# Nanobody substitutions against a DUF2124 domain-containing protein

Target, a DUF2124 domain-containing protein from Methanobrevibacter: MEDVSEFKGINGQLVSFKNEVEGADKITFIGSPGVCTPFAELLSYAVRNKENHFIPLLDIDDAHQFEFKPYGMVLKDEVSNPRDADVVVLLGGLTMPKYEVAFDDLNALIGDVLKEDGKIVGVCFMDMFAKAGWLDKVDFDSVIDASILGVVKK

Starting nanobody, numbered sequentially: QVQLVESGGGLVQPGGSLRLSCAASGFSISTYNMGWFRQDPGKEREFVAALQITEDETAYADSVKGRFTISRDNAKNTLYLQMNNPKPEDTAVYYCARMGLLSDWISAESVKYWGQGTQVTVSS

The predicted pose of the binder on its target:
Amino acid sequence: MEDVSEFKGINGQLVSFKNEVEGADKITFIGSPGVCTPFAELLSYAVRNKENHFIPLLDIDDAHQFEFKPYGMVLKDEVSNPRDADVVVLLGGLTMPKYEVAFDDLNALIGDVLKEDGKIVGVCFMDMFAKAGWLDKVDFDSVIDASILGVVKK
Amino acid sequence: QVQLVESGGGLVQPGGSLRLSCAASGFSISTYNMGWFRQDPGKEREFVAALQITEDETAYADSVKGRFTISRDNAKNTLYLQMNNPKPEDTAVYYCARMGLLSDWISAESVKYWGQGTQVTVSS
């Protein structure tokens, strides 16, 4: 995959995400509970007019829909149907070695969730998908990768 | 197809030890919360122990805390319950469970798949 555009800051990341999912009505996020959930909340907030679902790791039967509240996006208590998504968003926390995600299982899940002609979008930090070897194993349409470089001032 | 098969149940004396195993197939336990529940005849299944995958945390019912240990071996796709110093009140059918990741992970209501159960009898 080649770099096609550049962005700065959280707002730049959200604008890039909005552009990658512009035509979609239904988005299903797949990520690690806890680690990825706040990030999915931020991304879903940017597209809160769309239908947003979250699948924890590979458990399609434990999907929950995001709901907009005055204080932000939250997951509803009830299980939701994440299938027939226009876009599947894979979050970088899935690549953590402790999960030992098998590509056959992941690709089967994506096939079950994603509509025919749907898009696969990756969102990660610090090149996590490339470092884990996922770019050769998952048919990403795009990957939004961010690096964070900051300072502590005193 | 998801399957959970418990083994290692049987008769044990108070103060002894017993190790239950749960062989999982059709999925990898490395990506799911897993737990143990138990049931007396005519009662609801009660929580015994659970392992949360995202933070590598464990939870135990107060009645077994300090005596029982939940663990797993991802290479063997197997969950364990080490039962030390069992008491007569620990007599029950023990069930392996695949639990929800976003739901309450120590509640029987959040269990998606159950094993067939294995009987543990602690002699009085």
């Amino acid at each position: 995959m080649e770099d096609v555009s550049e962005f700065k800051g959280i707002n730049g990341q959200l604008v890039s995400f909005k552009n990658e999912v512009e035509g979609a009505d239904k988005i299903t996020f797949i990520g690690s509970p806890g680690v990825c959930t706040p990030f999915a909340e931020l991304l879903s907030y940017a597209v809160r007019n769309k239908e947003n679902h979250f699948i924890p790791l590979l458990d399609i039967d434990d999907a929950h829909q995001f709901e907009f509240k005055p204080y932000g996006m939250v997951l509803k208590d009830e299980v939701s149907n994440p299938r027939d998504a226009d876009v599947v968003v894979l979050l970088g926390g899935l690549t953590m070695p402790k999960y030992e995600v098998a590509f056959d299982d992941l690709n089967a899940l994506i096939g079950d969730v994603l509509k025919e002609d749907g898009k696969i979008v990756g969102v990660c930090f610090m090149d996590m998908f490339a470092k884990a070897g996922w770019l050769d194993k998952v048919d990403f349409d795009s990957v939004i990768d961010a690096s964070i470089l900051g300072v502590v001032k005193k | 197809q998801v399957q959970l098969v418990e083994s290692g149940g049987g008769l044990v004396q108070p103060g002894g030890s017993l190790r239950l195993s749960c062989a999982a197939s059709g999925f990898s336990i490395s990506t799911y919360n897993m737990g143990w529940f138990r049931q007396d005849p005519g009662k609801e299944r009660e929580f015994v122990a659970a392992l949360q995958i995202t933070e590598d945390e464990t939870a135990y019912a107060d009645s077994v805390k300090g005596r029982f240990t939940i663990s797993r071996d991802n290479a063997k796709n197997t969950l364990y319950l080490q039962m030390n110093n069992p008491k007569p009140e620990d007599t029950a059918v023990y069930y392996c469970a695949r639990m929800g990741l976003l739901s309450d992970w120590i509640s029987a209501e959040s269990v998606k798949y159950w094993g067939q159960g294995t009987q543990v009898t602690v002699s009085s």

Every structure and binding outcome here is computed, not measured.

## Design 1: Y32F/T54Y

Binder Y32 rests against target D59, while binder T54 contacts target P33 and hydrogen-bonds through its backbone to target K98. How does Y32F/T54Y compare with the start?

Prediction: It ranks far lower, with no reliable binding arrangement. Tyrosine may be too bulky at 54, though the lost hydroxyl at 32 could also matter.

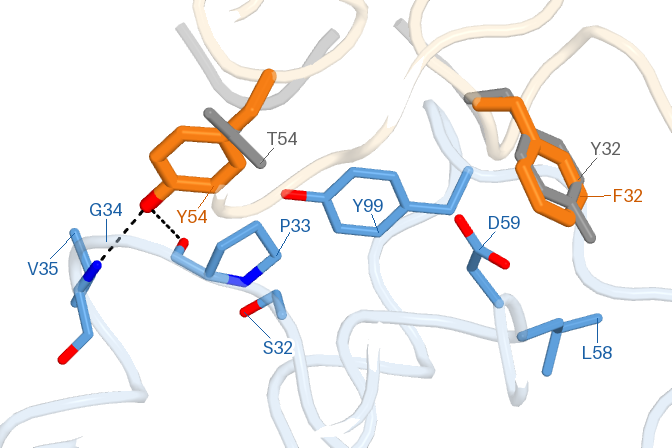
Y32F/T54Y near target P33, D59 and Y99, with old side chains gray, new ones orange and target residues blue. These views use one predicted model apiece and draw its polar contacts as dashes; the text counts only contacts that most of the models share.

## Design 2: Y32F/I53L

Binder I53 lies against target L57 and Y99. What happens when leucine replaces it, alongside Y32F?

Prediction: Predicted binding is weaker, and the placement is uncertain. Both substitutions are conservative, so shape or the tyrosine hydroxyl may matter.

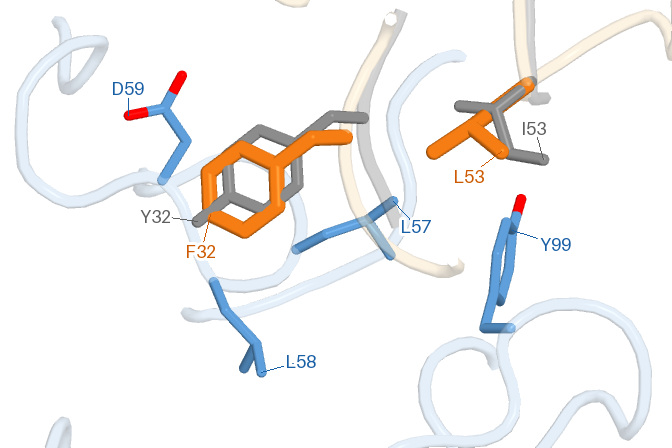
Y32F/I53L near target L57, D59 and Y99.

## Design 3: S30D/S103A

Binder S30 hydrogen-bonds to the target's Y99 backbone, and binder S103 grazes target D62. What does S30D/S103A do?

Prediction: Predicted affinity is much lower, and no dependable complex emerges. Aspartate might be repelled by the nearby target E100.

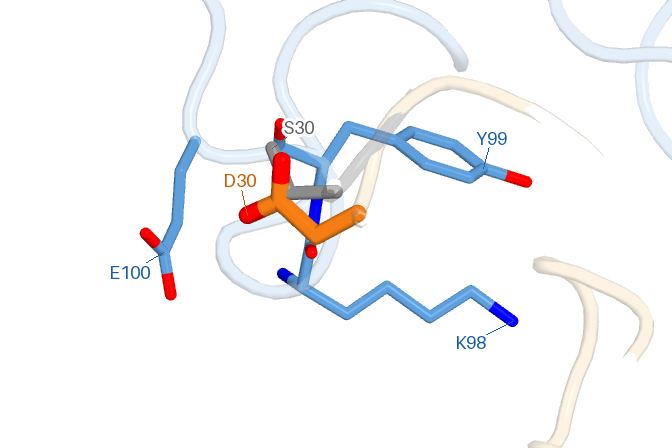
S30D, laid onto the earlier pose, near target Y99 and E100.

## Design 4: D56N/S103G

Binder D56 only brushes target K98, as binder S103 does target D62. How does D56N/S103G fare?

Prediction: It ranks far lower and cannot be placed reliably. Such faint contacts do not explain the drop.

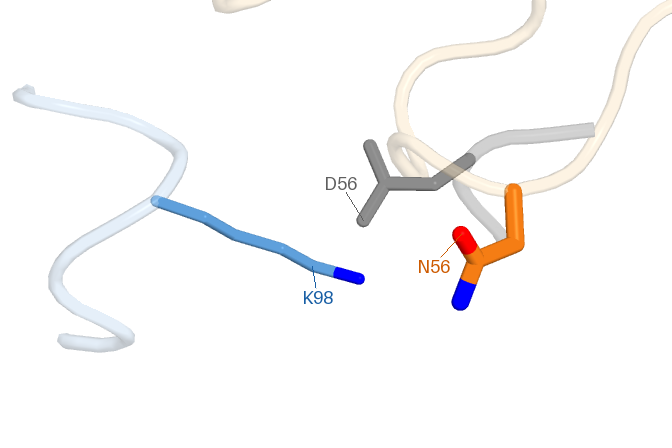
D56N, laid onto the earlier pose, near target K98.

## Design 5: G100T/S103R

Binder G100 and S103 both skim target D62. What follows from threonine and arginine here?

Prediction: Predicted binding is much weaker, with no trustworthy pose. Arginine could complement the acidic target, but either larger side chain may crowd the CDR3 loop.

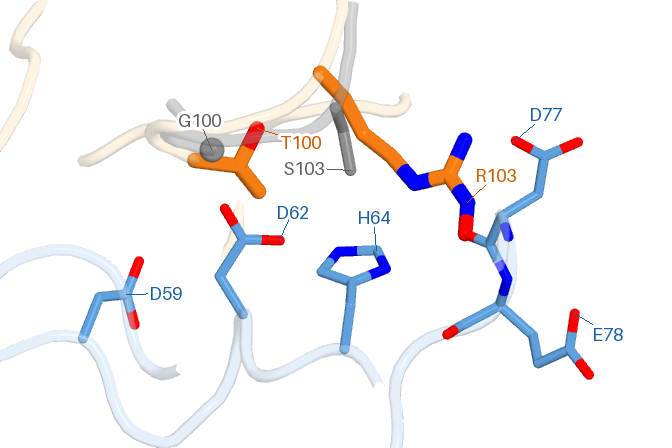
G100T/S103R near target D59, D62 and H64.

## Design 6: Y32N/S103H

Binder Y32 meets target D59, and binder S103 borders target D62. What is the effect of Y32N/S103H?

Prediction: The design ranks far lower, its position unresolved. Losing the ring at 32 or adding one at 103 could be responsible.

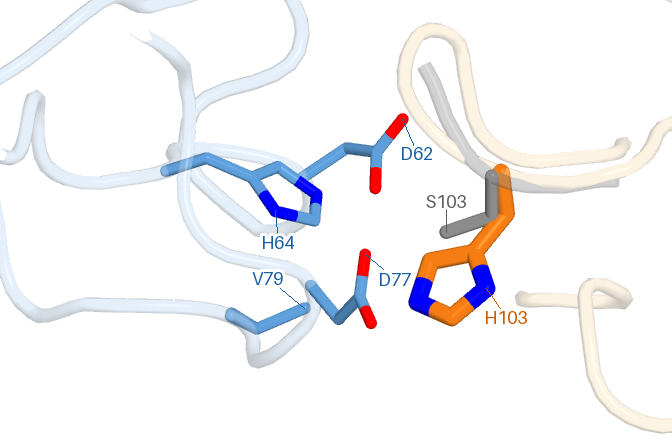
S103H, laid onto the earlier pose, near target D62 and H64.

## Design 7: S28R/G100N

Binder S28 has no lasting target contact, and binder G100 grazes target D62. How does S28R/G100N rank?

Prediction: It ranks higher and becomes the running best. Binder R28 lightly reaches target E100, A102 and D105, while binder N100 settles against target D62. Charge attraction and closer packing may both contribute.

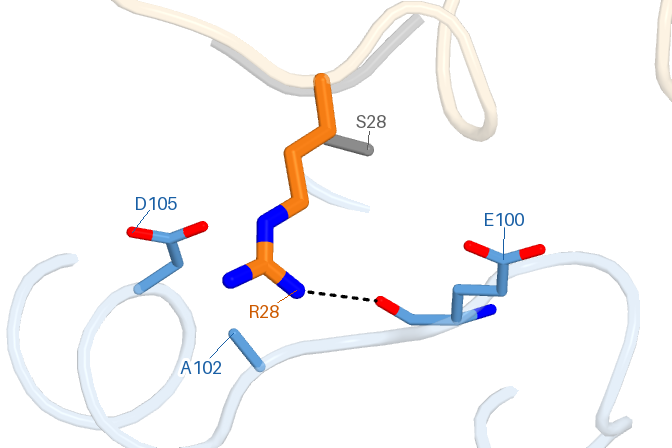
S28R near target E100, A102 and D105.

## Design 8: Y32F/R98Y/L102Q/Y113D

Binder L102 nestles among target P33, F54, P56 and H64, its backbone bonded to target D62. Binder Y32 contacts target D59, while binder R98 and Y113 skim target D59 and D61, respectively. What does replacing all four do?

Prediction: Predicted affinity falls far below the running best, with no credible pose. Polar glutamine probably suits the largely hydrophobic pocket poorly, and the substitutions at 98 and 113 make the binder more negative beside target aspartates.

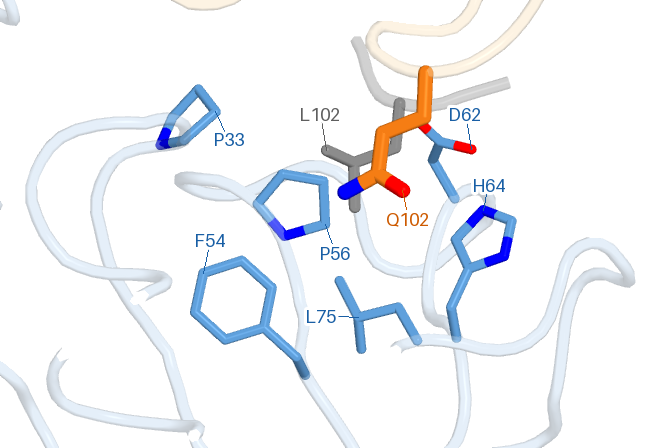
L102Q near target P33, F54, P56 and H64.

## Design 9: I53Y/S103K

In the running best, binder I53 leans on target Y99 and binder S103 hydrogen-bonds to target D62. How does I53Y/S103K compare?

Prediction: It ranks far lower, and the complex is uncertain. Either larger side chain may be hard to accommodate.

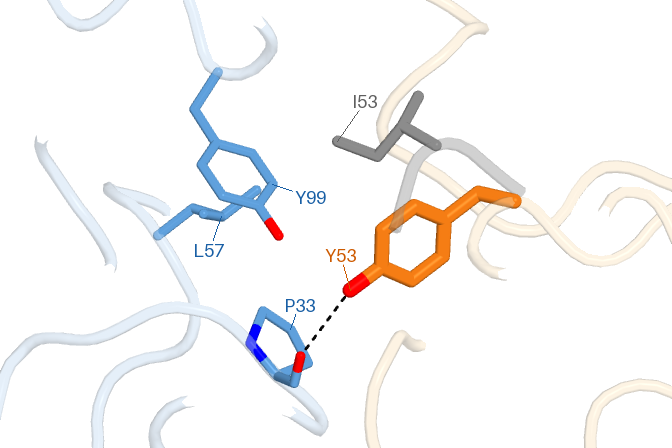
I53Y near target P33, L57 and Y99.

## Design 10: R28L/N100K

Binder R28 brushes target E100, A102 and D105, and binder N100 contacts target D62. What comes of R28L/N100K?

Prediction: Predicted binding is much weaker, without a reliable placement. Leucine removes a positive charge near target acids, and lysine may be too long at 100.

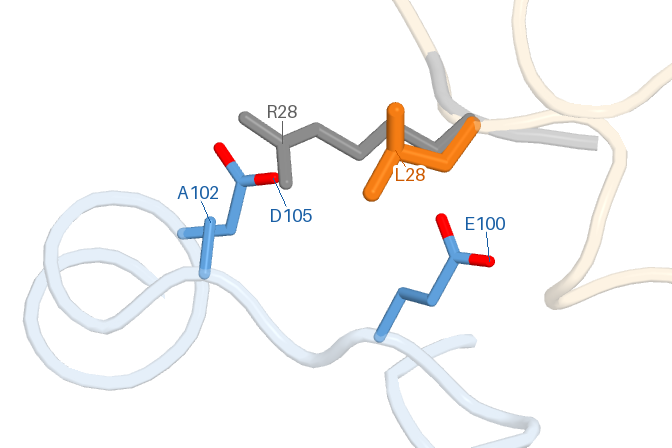
R28L, laid onto the earlier pose, near target E100, A102 and D105.

## Design 11: T31M/L101V

Binder T31 touches target L57 and Y99. Binder L101 lies against target P56 and L57, with a backbone hydrogen bond to target D62. How does T31M/L101V fare?

Prediction: It ranks far lower and has no dependable pose. Methionine may need too much room, or valine may fit less well than leucine.

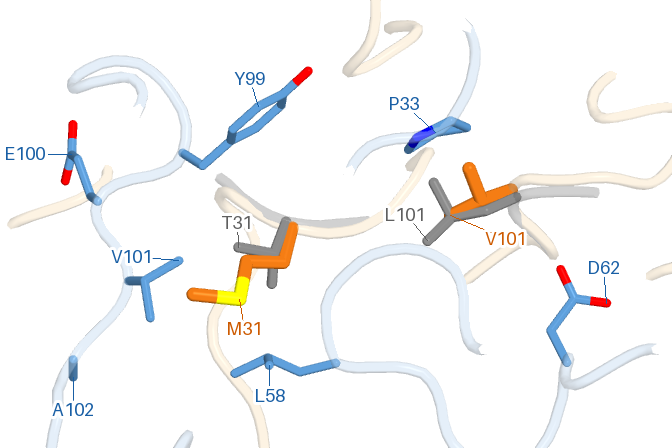
T31M/L101V near target P33, D62 and Y99.

## Design 12: S30R/R98K/N100D/Y113D

Binder S30 bonds to the target's Y99 backbone, and binder N100 contacts target D62. Binder R98 and Y113 graze target D59 and D61, respectively. What do these four substitutions do?

Prediction: Predicted affinity is much lower, with the arrangement unresolved. Two new aspartates beside the target's acidic loop suggest repulsion, though neither is tested alone.

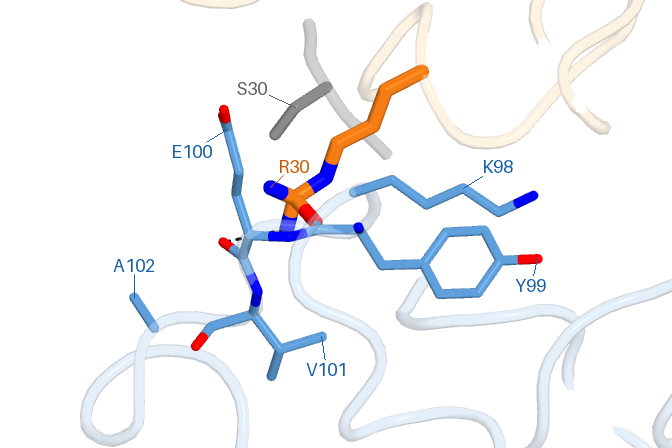
S30R near target K98, Y99 and E100.

## Design 13: I53V/L102I

Binder I53 contacts target Y99, and binder L102 occupies the target pocket of P33, F54, P56 and H64. Where does I53V/L102I rank?

Prediction: It ranks higher and is the new running best. Binder V53 still meets target Y99. Binder I102 loses target P33 but retains the other pocket contacts and the backbone bond to target D62. These contacts do not explain the gain.

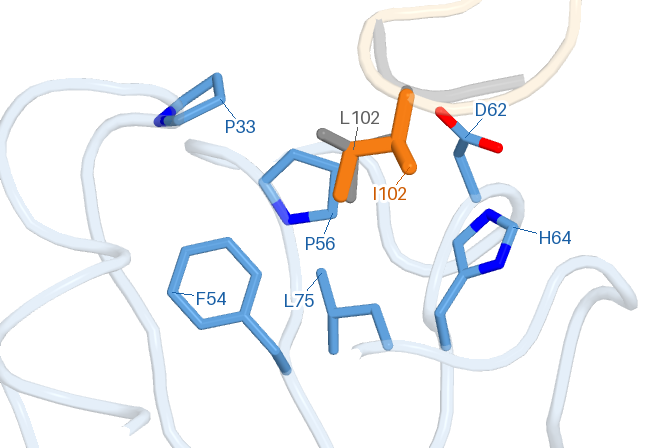
L102I near target P33, F54, P56 and H64.

## Design 14: T31P/T54V/E55R/I102L

Binder T31 touches target L57 and Y99, binder T54 meets target P33 and K98, binder E55 skims target K98, and binder I102 sits in the pocket. What happens when all four change?

Prediction: Predicted binding is stronger, and all four are carried forward. Binder P31 contacts target L57 and L58, V54 preserves threonine's contacts, R55 has no stable partner, and L102 regains target P33. Binder S30 gains packing and a hydrogen bond with target E100, while binder S103 loses bonds to target D62 and H64. Better hydrophobic fit and a stiffer CDR1 loop are plausible causes.

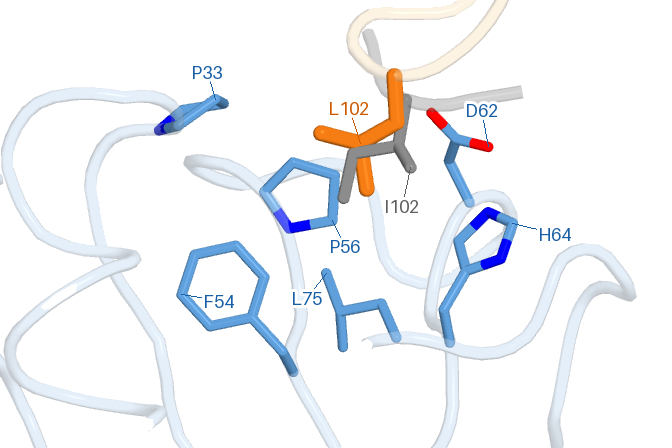
I102L near target P33, F54, P56 and H64.

## Design 15: Y32N/L101I

Binder Y32 rests on target D59, and binder L101 on target P56 and L57. How does Y32N/L101I compare with the running best?

Prediction: It ranks lower. Binder N32 makes no lasting contact, and binder S30 loses target E100. Binder I101 keeps leucine's contacts and adds target D59, which also forms a salt bridge with binder K112, while binder P31 gains target Y99. The losses in CDR1 may outweigh these additions.

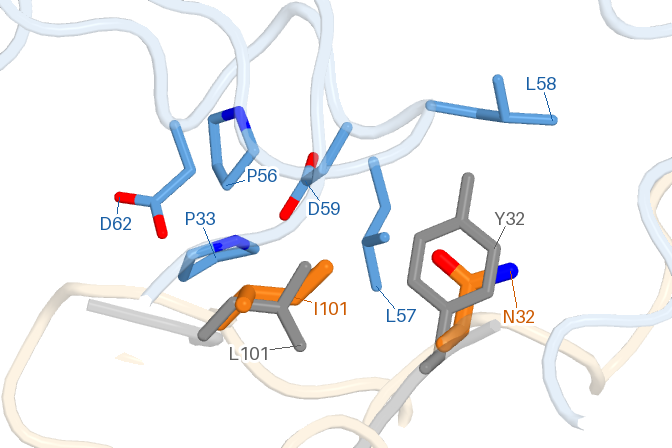
Y32N/L101I near target P56, L57 and D59.

## Design 16: S30A/K112R

Binder S30 hydrogen-bonds to the backbone of target Y99 and E100, and lies against E100. Binder K112 contacts target D61 and bonds to its backbone. What does S30A/K112R do?

Prediction: Predicted affinity is higher, making this the running best. Binder A30 keeps only the packing against target E100, and binder R112 repeats lysine's contacts. Serine's hydrogen bonds appear dispensable, but the contacts leave the gain unexplained.

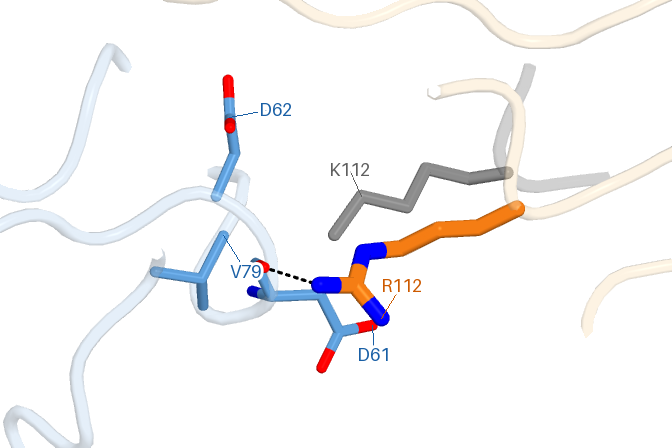
K112R near target D61, D62 and V79.

## Design 17: Y32F/V53K/N100S/L101I

Binder Y32 meets target D59, V53 meets target Y99, N100 meets target D62, and L101 meets target P56 and L57. How does this set of substitutions fare?

Prediction: It ranks far lower, despite new contacts. Binder K53 adds a salt bridge with target E100 and a bond to the target's K98 backbone. Binder S100 hydrogen-bonds to target D62, F32 adds target L58, and I101 keeps leucine's contacts. Binder R28 and Y113 gain packing against target D105 and D61, respectively.

However, binder P31 loses target L57, V54 its backbone bond to target K98, and N74 its packing against target E100. Accommodating lysine may displace these residues, though no substitution is isolated.

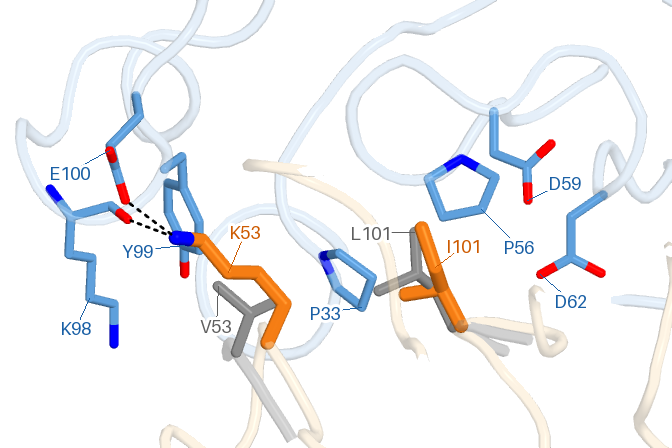
V53K/L101I near target P56, D62, Y99 and E100.

## What the target wants from a binder

Design 16 is the overall best. It carries S28R/S30A/T31P/I53V/T54V/E55R/G100N/K112R, ranks far higher than the start and has a confidently predicted interface.

Final sequence: QVQLVESGGGLVQPGGSLRLSCAASGFRIAPYNMGWFRQDPGKEREFVAALQVVRDETAYADSVKGRFTISRDNAKNTLYLQMNNPKPEDTAVYYCARMNLLSDWISAESVRYWGQGTQVTVSS

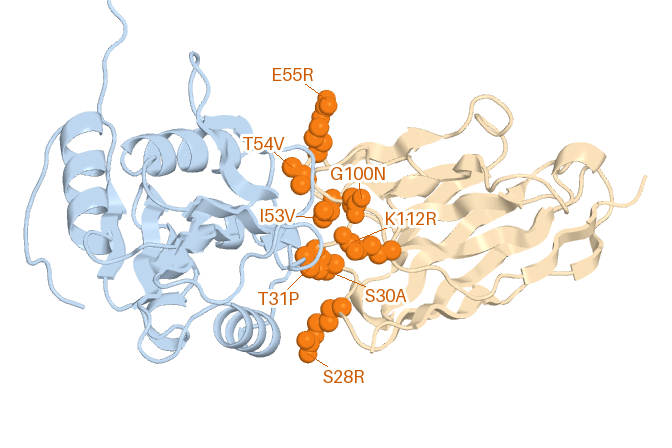
The final complex, with the target pale blue, the binder pale orange and side chains that differ from the start as orange spheres.

Because substitutions always come in groups, individual preferences are inferences.

The predictions favor a hydrophobic center. Binder L101 covers target P56 and L57, and binder L102 fills the pocket of target P33, F54, P56 and H64, where isoleucine is also tolerated. Both bond to target D62 through their backbones. Compact side chains suit the neighboring surface: binder A30 against target E100, P31 against target L57 and L58, V53 against target Y99, and V54 against target P33.

Around this center, the predictions favor positive or neutral polar partners for the target's acids. In the final model, binder R28 forms salt bridges with target D104 and D105, and binder R98 with target D59, which binder Y32 also touches. Binder R112 and Y113 hydrogen-bond to target D61, N74 bonds to target E100, and N100 rests against target D62.

The predictions disfavor designs with new aspartates near these acids, glutamine at binder position 102, or bulky side chains at 30, 31, 53 and 54. Every design replacing binder Y32, L101 or S103 also ranks lower, so these are best retained. An added salt bridge is no assurance of stronger predicted binding when the surrounding fit changes.